The target is a DUF4160 domain-containing protein from Hyphomicrobiales.

Target sequence: MPTIIVLGNVKIQIFGDDHAPPHFHIITPDGEALVRMADFRVLAGKVRGRDARRALQWASQHREDLIDAWRRYNSR

Starting binder sequence: SAKKEFINFMNKVFDSDFDPKGFIKLFSELSDEEKRKLVEFAKKMLKEVEEKIKRGEPLGELGMFVKVFLNIVSMWEEAKKRQQ

Folding the sequences together gives this model.
């Protein structure tokens, strides 16, 4: 289970999934959301806004790290 | 200012559940003038955001807000089409 970062009670994870556009998971105690890397569109799920803000602030600062991680787990 | 009003709206978005239904509702409750002002600001900032993305540079919180906001507008437009 490739956890990329832990931000208090919020995790960002990337899984191998070659059927979807590049995305990451926001994991929280209250739920989970799938978010597209290119534009942060919510693809599925729901999380609290405060948790999403924390995760997306980190993701916006580390976009290349997320893209690199996705490529490693979704290489052909 | 236009920036302050945009940030206030996005604070409301992130103070609620982070899901498409909530986003569409918040945006739909704005007047037509408020919608236009927010969209104009976001489009003005989009050029800088796109340049940072191309260069692999980090986005600041304002840039992240612009990306999320434009998704909200797109989802709202999609929802309006389905009601025709």

Every structure here is predicted, and every outcome comes from comparing how modelled interfaces score, so nothing is measured.

The first design changes binder Phe18 to Met and is inferior by the score to the starting sequence, which serves as the template (the best design so far). In this loop position, both side chains lie against target Val42, Val47, Ala52 and Leu56, and the backbone hydrogen bond to Val47 persists. Binder Leu59 loses its hydrogen bond to target Gln61. A flexible chain may fill this hydrophobic patch less well than a ring.

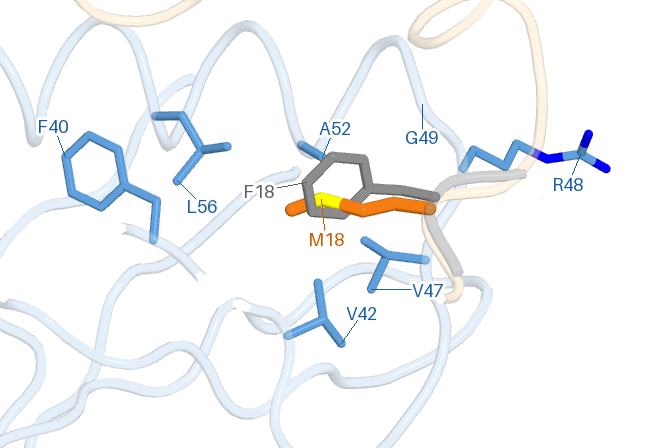
Phe18 to Met, with the old side chain gray, the new one orange, and target residues including Val42, Val47, Ala52 and Leu56 blue. Throughout, dashed lines are the polar contacts of just the one model drawn; the text follows the consensus of the predictions, so the two can differ.

Met75 to Gln, in the binder's fourth helix, leaves the score about level. Methionine only grazes target Arg41, whereas glutamine rests against it. Elsewhere, binder Phe23 gains contact with target Val42, while binder Asp17 and Leu59 lose interactions with target Lys46 and Gln61, respectively. These shifts may cancel, and the template stays.

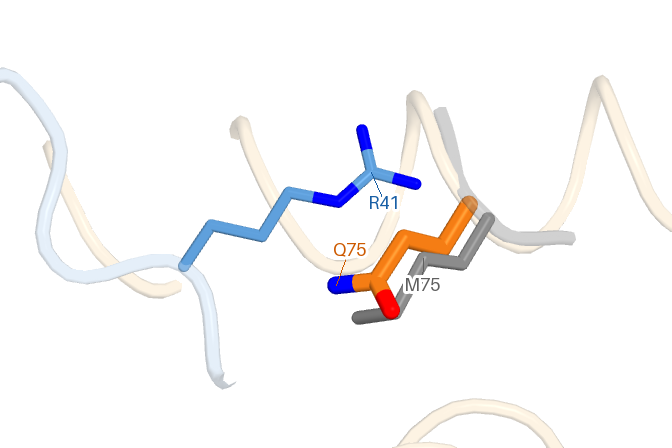
Met75 to Gln beside target Arg41.

Changing binder Leu59 to Met also makes no real difference to predicted binding. This loop residue keeps its backbone pairing with target Ser60 and reaches Phe40, but gives up Gln61 and Arg63. It looks like an even trade and is not carried forward.

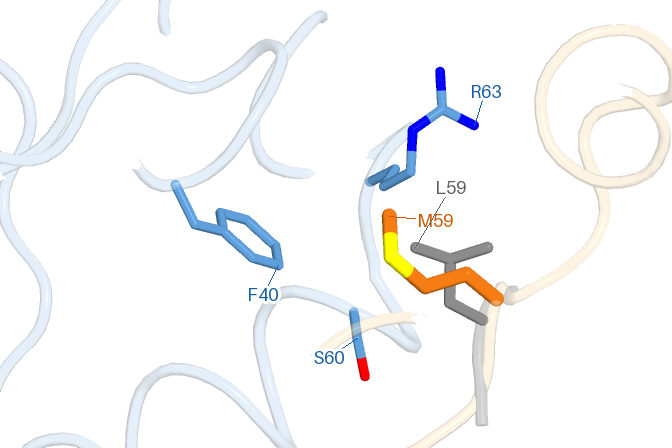
Leu59 to Met with target Phe40, Ser60 and Arg63.

With Lys67 to Pro, the design is expected to be a far weaker binder. The lysine hydrogen-bonds to the backbone of target Ala38 and leans on Asp39, while the variant cannot be placed reliably on the target. Besides removing that side chain, proline probably distorts the fourth helix.

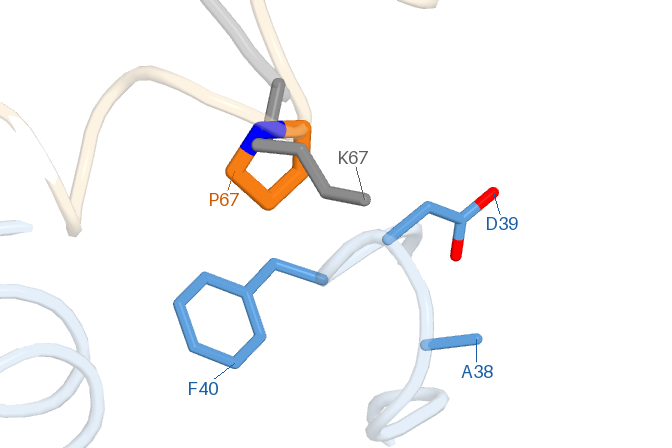
Lys67 to Pro near target Ala38, Asp39 and Phe40.

Binder Phe18 to Tyr scores on a par with the template, which is retained. The ring keeps its hydrophobic partners and adds a hydrogen bond to the backbone of target Phe40, and the binder's fourth helix gains some packing. The site seems to accept either ring, with the cost of burying a hydroxyl perhaps offsetting the new bond.

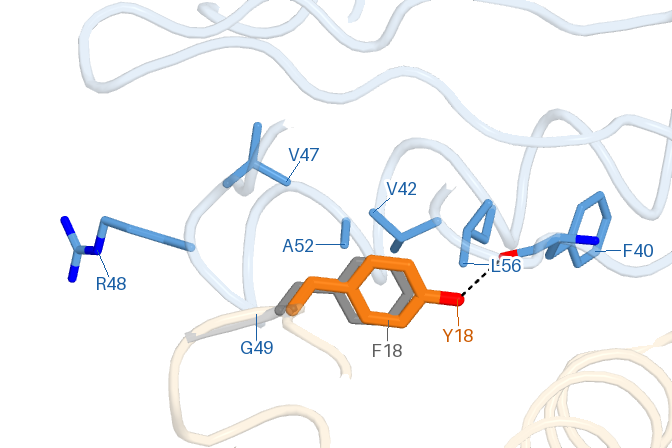
Phe18 to Tyr among target Phe40, Val42, Val47, Ala52 and Leu56.

At the same position, Phe18 to Ile is inferior by the score. Isoleucine keeps the backbone bond to target Val47 and touches Gly49 and Ala52, but loses the packing against Val42, Val47 and Leu56. The branched side chain appears too short to span the patch, and a new salt bridge from binder Asp19 to target Lys46 does not compensate.

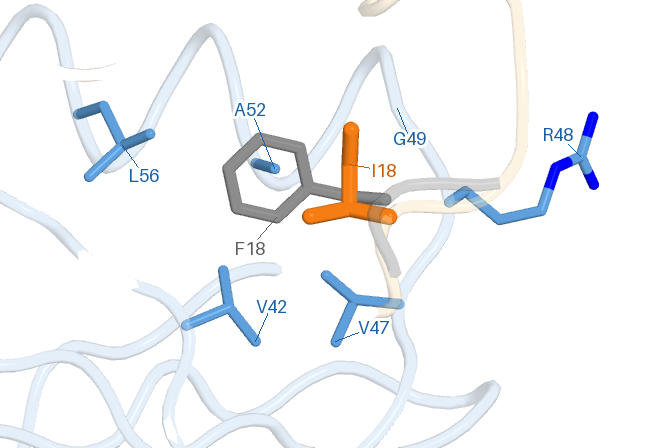
Phe18 to Ile with target Val42, Val47, Gly49, Ala52 and Leu56.

Pairing Asp17 to Glu with Asp19 to Leu gives what is expected to be a much weaker binder. In the template, both loop aspartates sit against target Lys46, and Asp17 forms a salt bridge with it. The variant has no dependable bound structure. Disturbing the acidic setting of that lysine is a plausible cause, but neither substitution can be singled out.

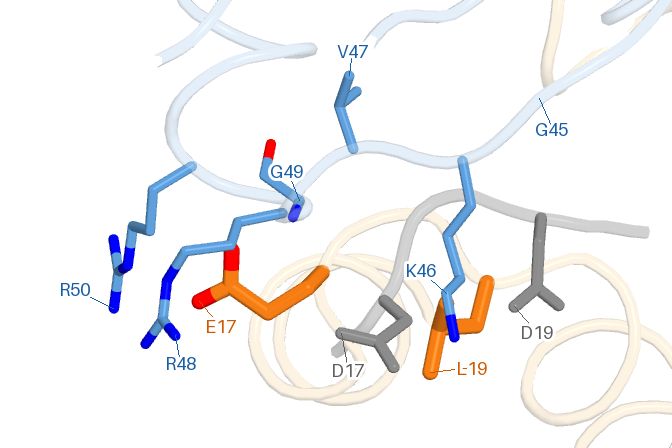
Asp17 to Glu and Asp19 to Leu, overlaid on the template's pose near target Gly45 through Arg50.

The design combining Ser16 to Gln and Lys67 to Met is far inferior by the score. Binder Ser16 normally pairs its backbone with target Gly49, and binder Lys67 bonds to target Ala38. After the changes, the placement is uncertain. An altered loop shape, the missing lysine amine, or both could be responsible.

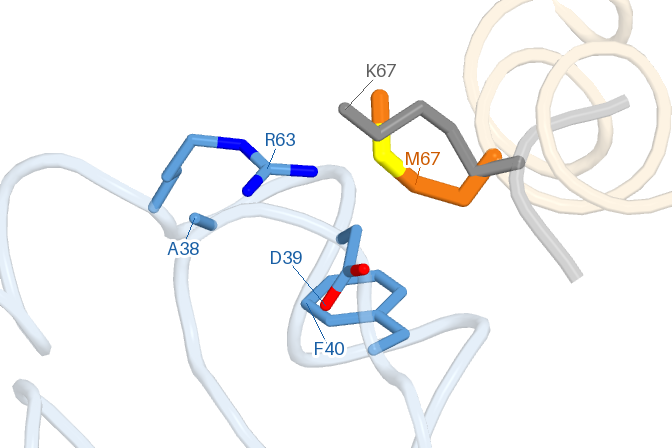
Lys67 to Met near target Ala38, Asp39, Phe40 and Arg63.

A weaker binder is expected from Glu61 to Trp, in the fourth helix. Glutamate makes a salt bridge with target Arg53 and a hydrogen bond to Gln57, whereas tryptophan merely brushes Gln57. Binder Leu59 also loses a hydrogen bond to target Ser60. New packing elsewhere, against target Val42 and Arg41, apparently cannot replace these polar interactions.

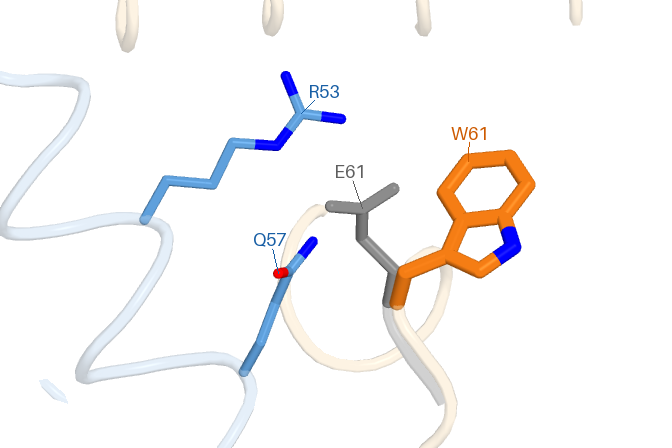
Glu61 to Trp beside target Arg53 and Gln57.

Phe14 to Tyr, in the binder's first helix, is inferior by a wide margin in the score. The ring still meets target Gly49, Ala52 and Arg53 but loses Leu56, and binder Phe65 comes away from target Arg53. This site probably has no comfortable place for a hydroxyl, so even a conservative substitution unsettles the packing.

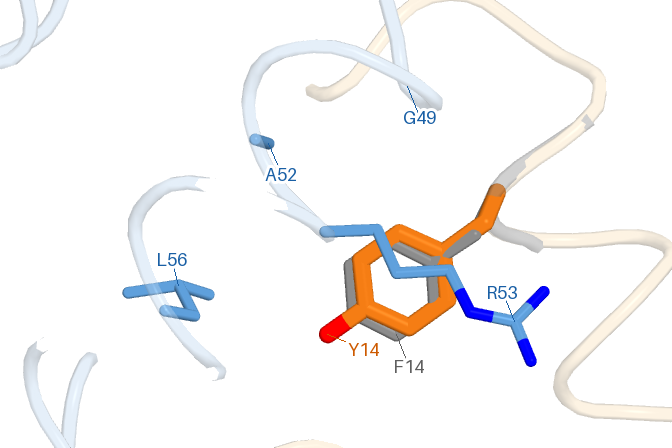
Phe14 to Tyr among target Gly49, Ala52, Arg53 and Leu56.

With Asp19 to Ser, the design is expected to be a stronger binder and becomes the template. Serine lies against target Lys46 just as aspartate does, so the direct contact does not explain the gain. However, binder Phe18 now reaches target Gly49, binder Phe23 meets target Val42, and binder Met75 meets target Arg41. A small neutral residue may let the loop and its neighbours settle closer.

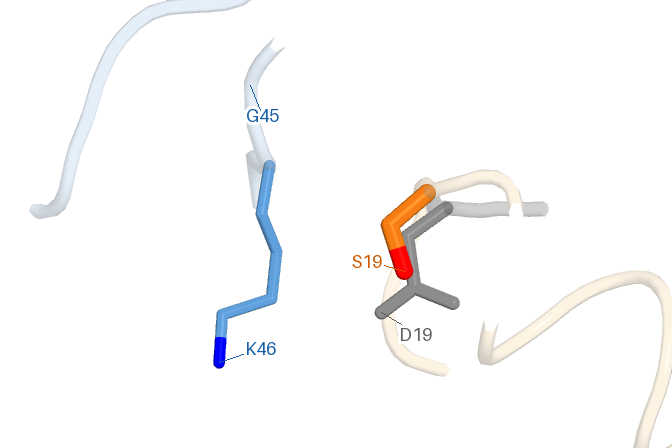
Asp19 to Ser next to target Gly45 and Lys46.

On this new template, Met45 to Gln together with Ile53 to Lys leaves the score essentially unchanged, and the pair is not kept. Both sit in the binder's third helix, where position 45 has no lasting target contact with either side chain. Binder Ile53 rests on target Arg63, while the lysine only skims Arg63 and Ala38, probably too loosely to add much.

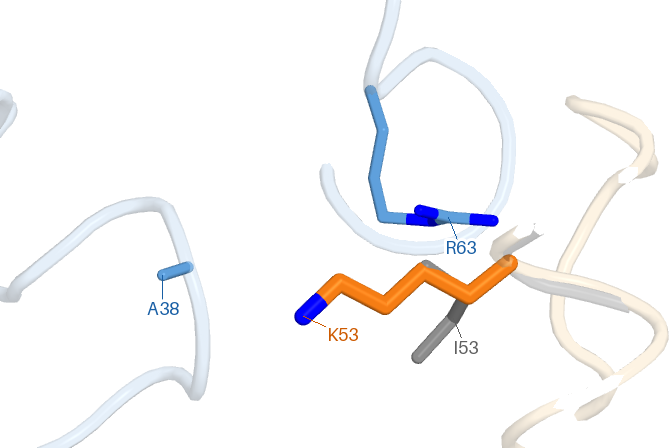
Ile53 to Lys with target Ala38 and Arg63.

Ile53 to Thr plus Lys67 to Arg is likewise about equal by the score, so the template stands. The smaller threonine hardly reaches target Arg63, and arginine lies against target Asp39 as lysine does. Keeping a long, positive side chain beside that aspartate may explain the tolerance.

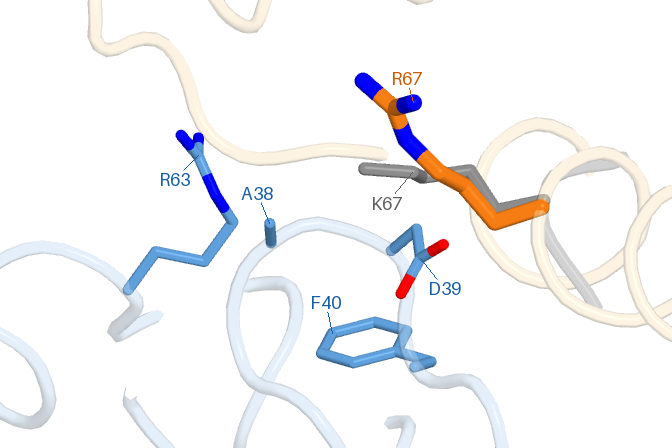
Lys67 to Arg near target Ala38, Asp39, Phe40 and Arg63.

Lys67 to Leu, made alone, is expected to give a far weaker binder. The template's lysine contacts target Asp39, but the variant yields no trustworthy complex to inspect. One possibility is that this part of the binder needs a positive or hydrogen-bonding group near target Ala38 and Asp39, and leucine offers neither.

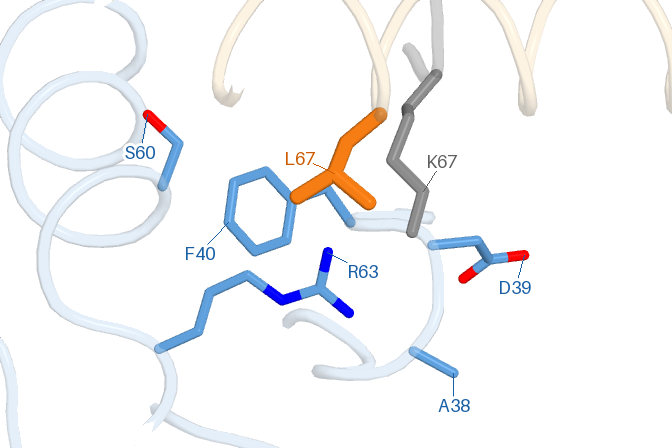
Lys67 to Leu with target Ala38, Asp39, Phe40, Ser60 and Arg63.

Changing Met64 to Trp and Phe65 to Lys makes the design greatly inferior by the score. In the template's fourth helix, Met64 nestles among target Phe40, Leu56, Gln57 and Ser60, and Phe65 lies along target Arg53. No reliable binding arrangement emerges for the variant. Tryptophan may be too bulky and lysine may repel the arginine, though their effects cannot be separated.

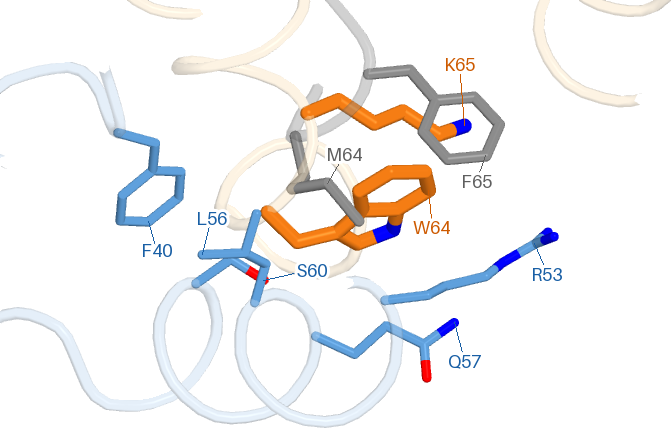
Met64 to Trp and Phe65 to Lys, overlaid on the template's pose near target Phe40, Arg53, Leu56, Gln57 and Ser60.

A much weaker binder is also predicted for Trp76 to Tyr. This fourth-helix tryptophan has no consistent contact with the target, yet the variant's docking is uncertain. Interface contacts do not explain the result; the large ring may support the binder's own fold.

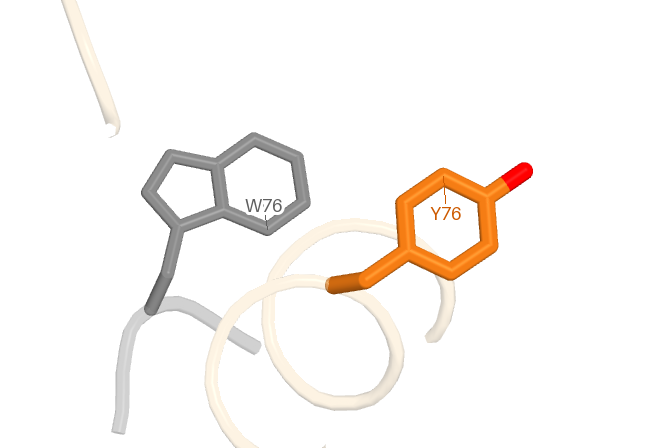
Trp76 to Tyr, overlaid on the template's pose, with no target residue close enough to draw.

Phe23 to Gln, in the binder's second helix, proves far inferior by the score. Phenylalanine touches target Val42, and with glutamine the binder finds no convincing position. A polar side chain would suit that valine poorly and might also loosen the packing between the binder's helices.

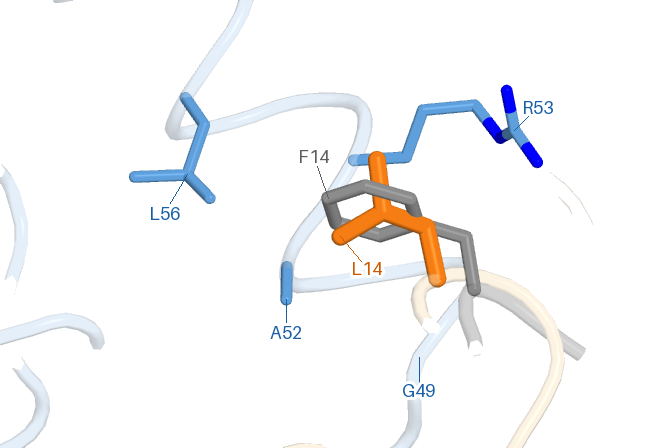
Phe23 to Gln, overlaid on the template's pose beside target Val42.

The design with Phe14 to Leu and Glu61 to Phe is expected to be a far weaker binder. Both original residues engage target Arg53, one through its ring and the other through a salt bridge, and the variant's contacts are too uncertain to read. Each position has already proved sensitive to another substitution, so either could contribute.

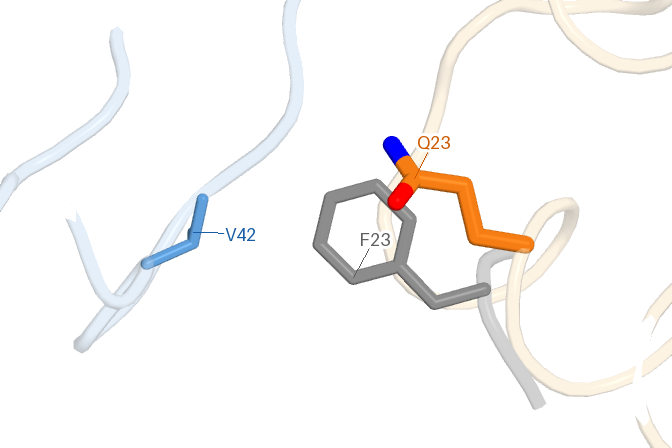
Phe14 to Leu among target Gly49, Ala52, Arg53 and Leu56.

Combining Ile53 to Lys with Lys67 to Leu is superior by the score, and both enter the template. Binder Lys53 hydrogen-bonds to the backbone of target Ala38 while resting on Arg63, and binder Leu67 maintains the contact with target Asp39. Since Leu67 alone is strongly unfavorable, Lys53 is what makes it work here. The new lysine plausibly replaces the amine lost from position 67, which could also explain why it seems to add little in the earlier pair, where Lys67 is still present.

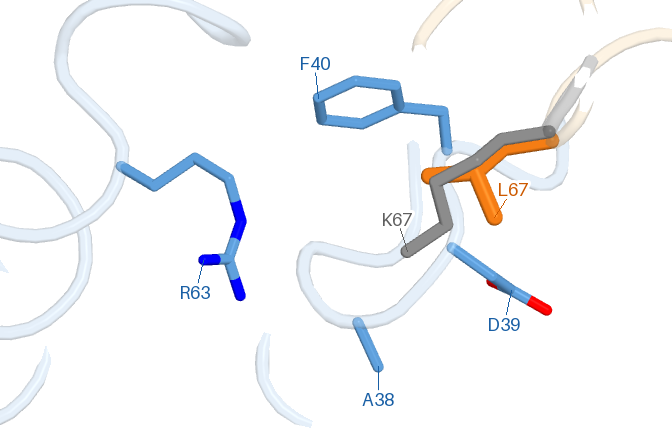
Lys67 to Leu near target Ala38, Asp39, Phe40 and Arg63.

That design is the best overall. It carries Asp19 to Ser, Ile53 to Lys and Lys67 to Leu, has a confidently predicted interface, and is expected to be a far stronger binder than the starting sequence.

Final binder sequence: SAKKEFINFMNKVFDSDFSPKGFIKLFSELSDEEKRKLVEFAKKMLKEVEEKKKRGEPLGELGMFVLVFLNIVSMWEEAKKRQQ

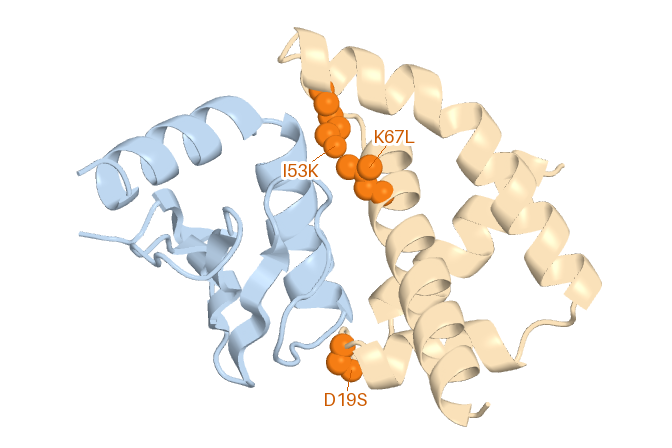
The whole final complex, with the target pale blue, the binder pale orange, and side chains that differ from the start as orange spheres.

For this target, the predictions favor aromatic rings on the hydrophobic surface formed by its Val42, Val47, Ala52 and Leu56. That means Phe at binder position 14 and Phe or Tyr at 18, supported by Phe23 and Met64. Around them, the best model keeps binder Asp15, Asp17, Glu61 and Glu78 paired with target Arg50, Lys46, Arg53 and Arg41, respectively, although only Glu61 is tested alone. Backbone hydrogen bonds from binder positions 16, 18 and 59 hold the loops against the target.

The predictions also favor a small, neutral serine at binder position 19 and a positive side chain near target Ala38 and Asp39, best supplied by binder Lys53 alongside Leu67. On the binder, they argue against a hydroxyl on the ring at 14, Met or Ile at 18, Gln at 23, a bulky aromatic at 61, proline at 67, and removing the charge at 67 without a nearby replacement. They also favor keeping Trp76, even though it makes no steady contact with the target.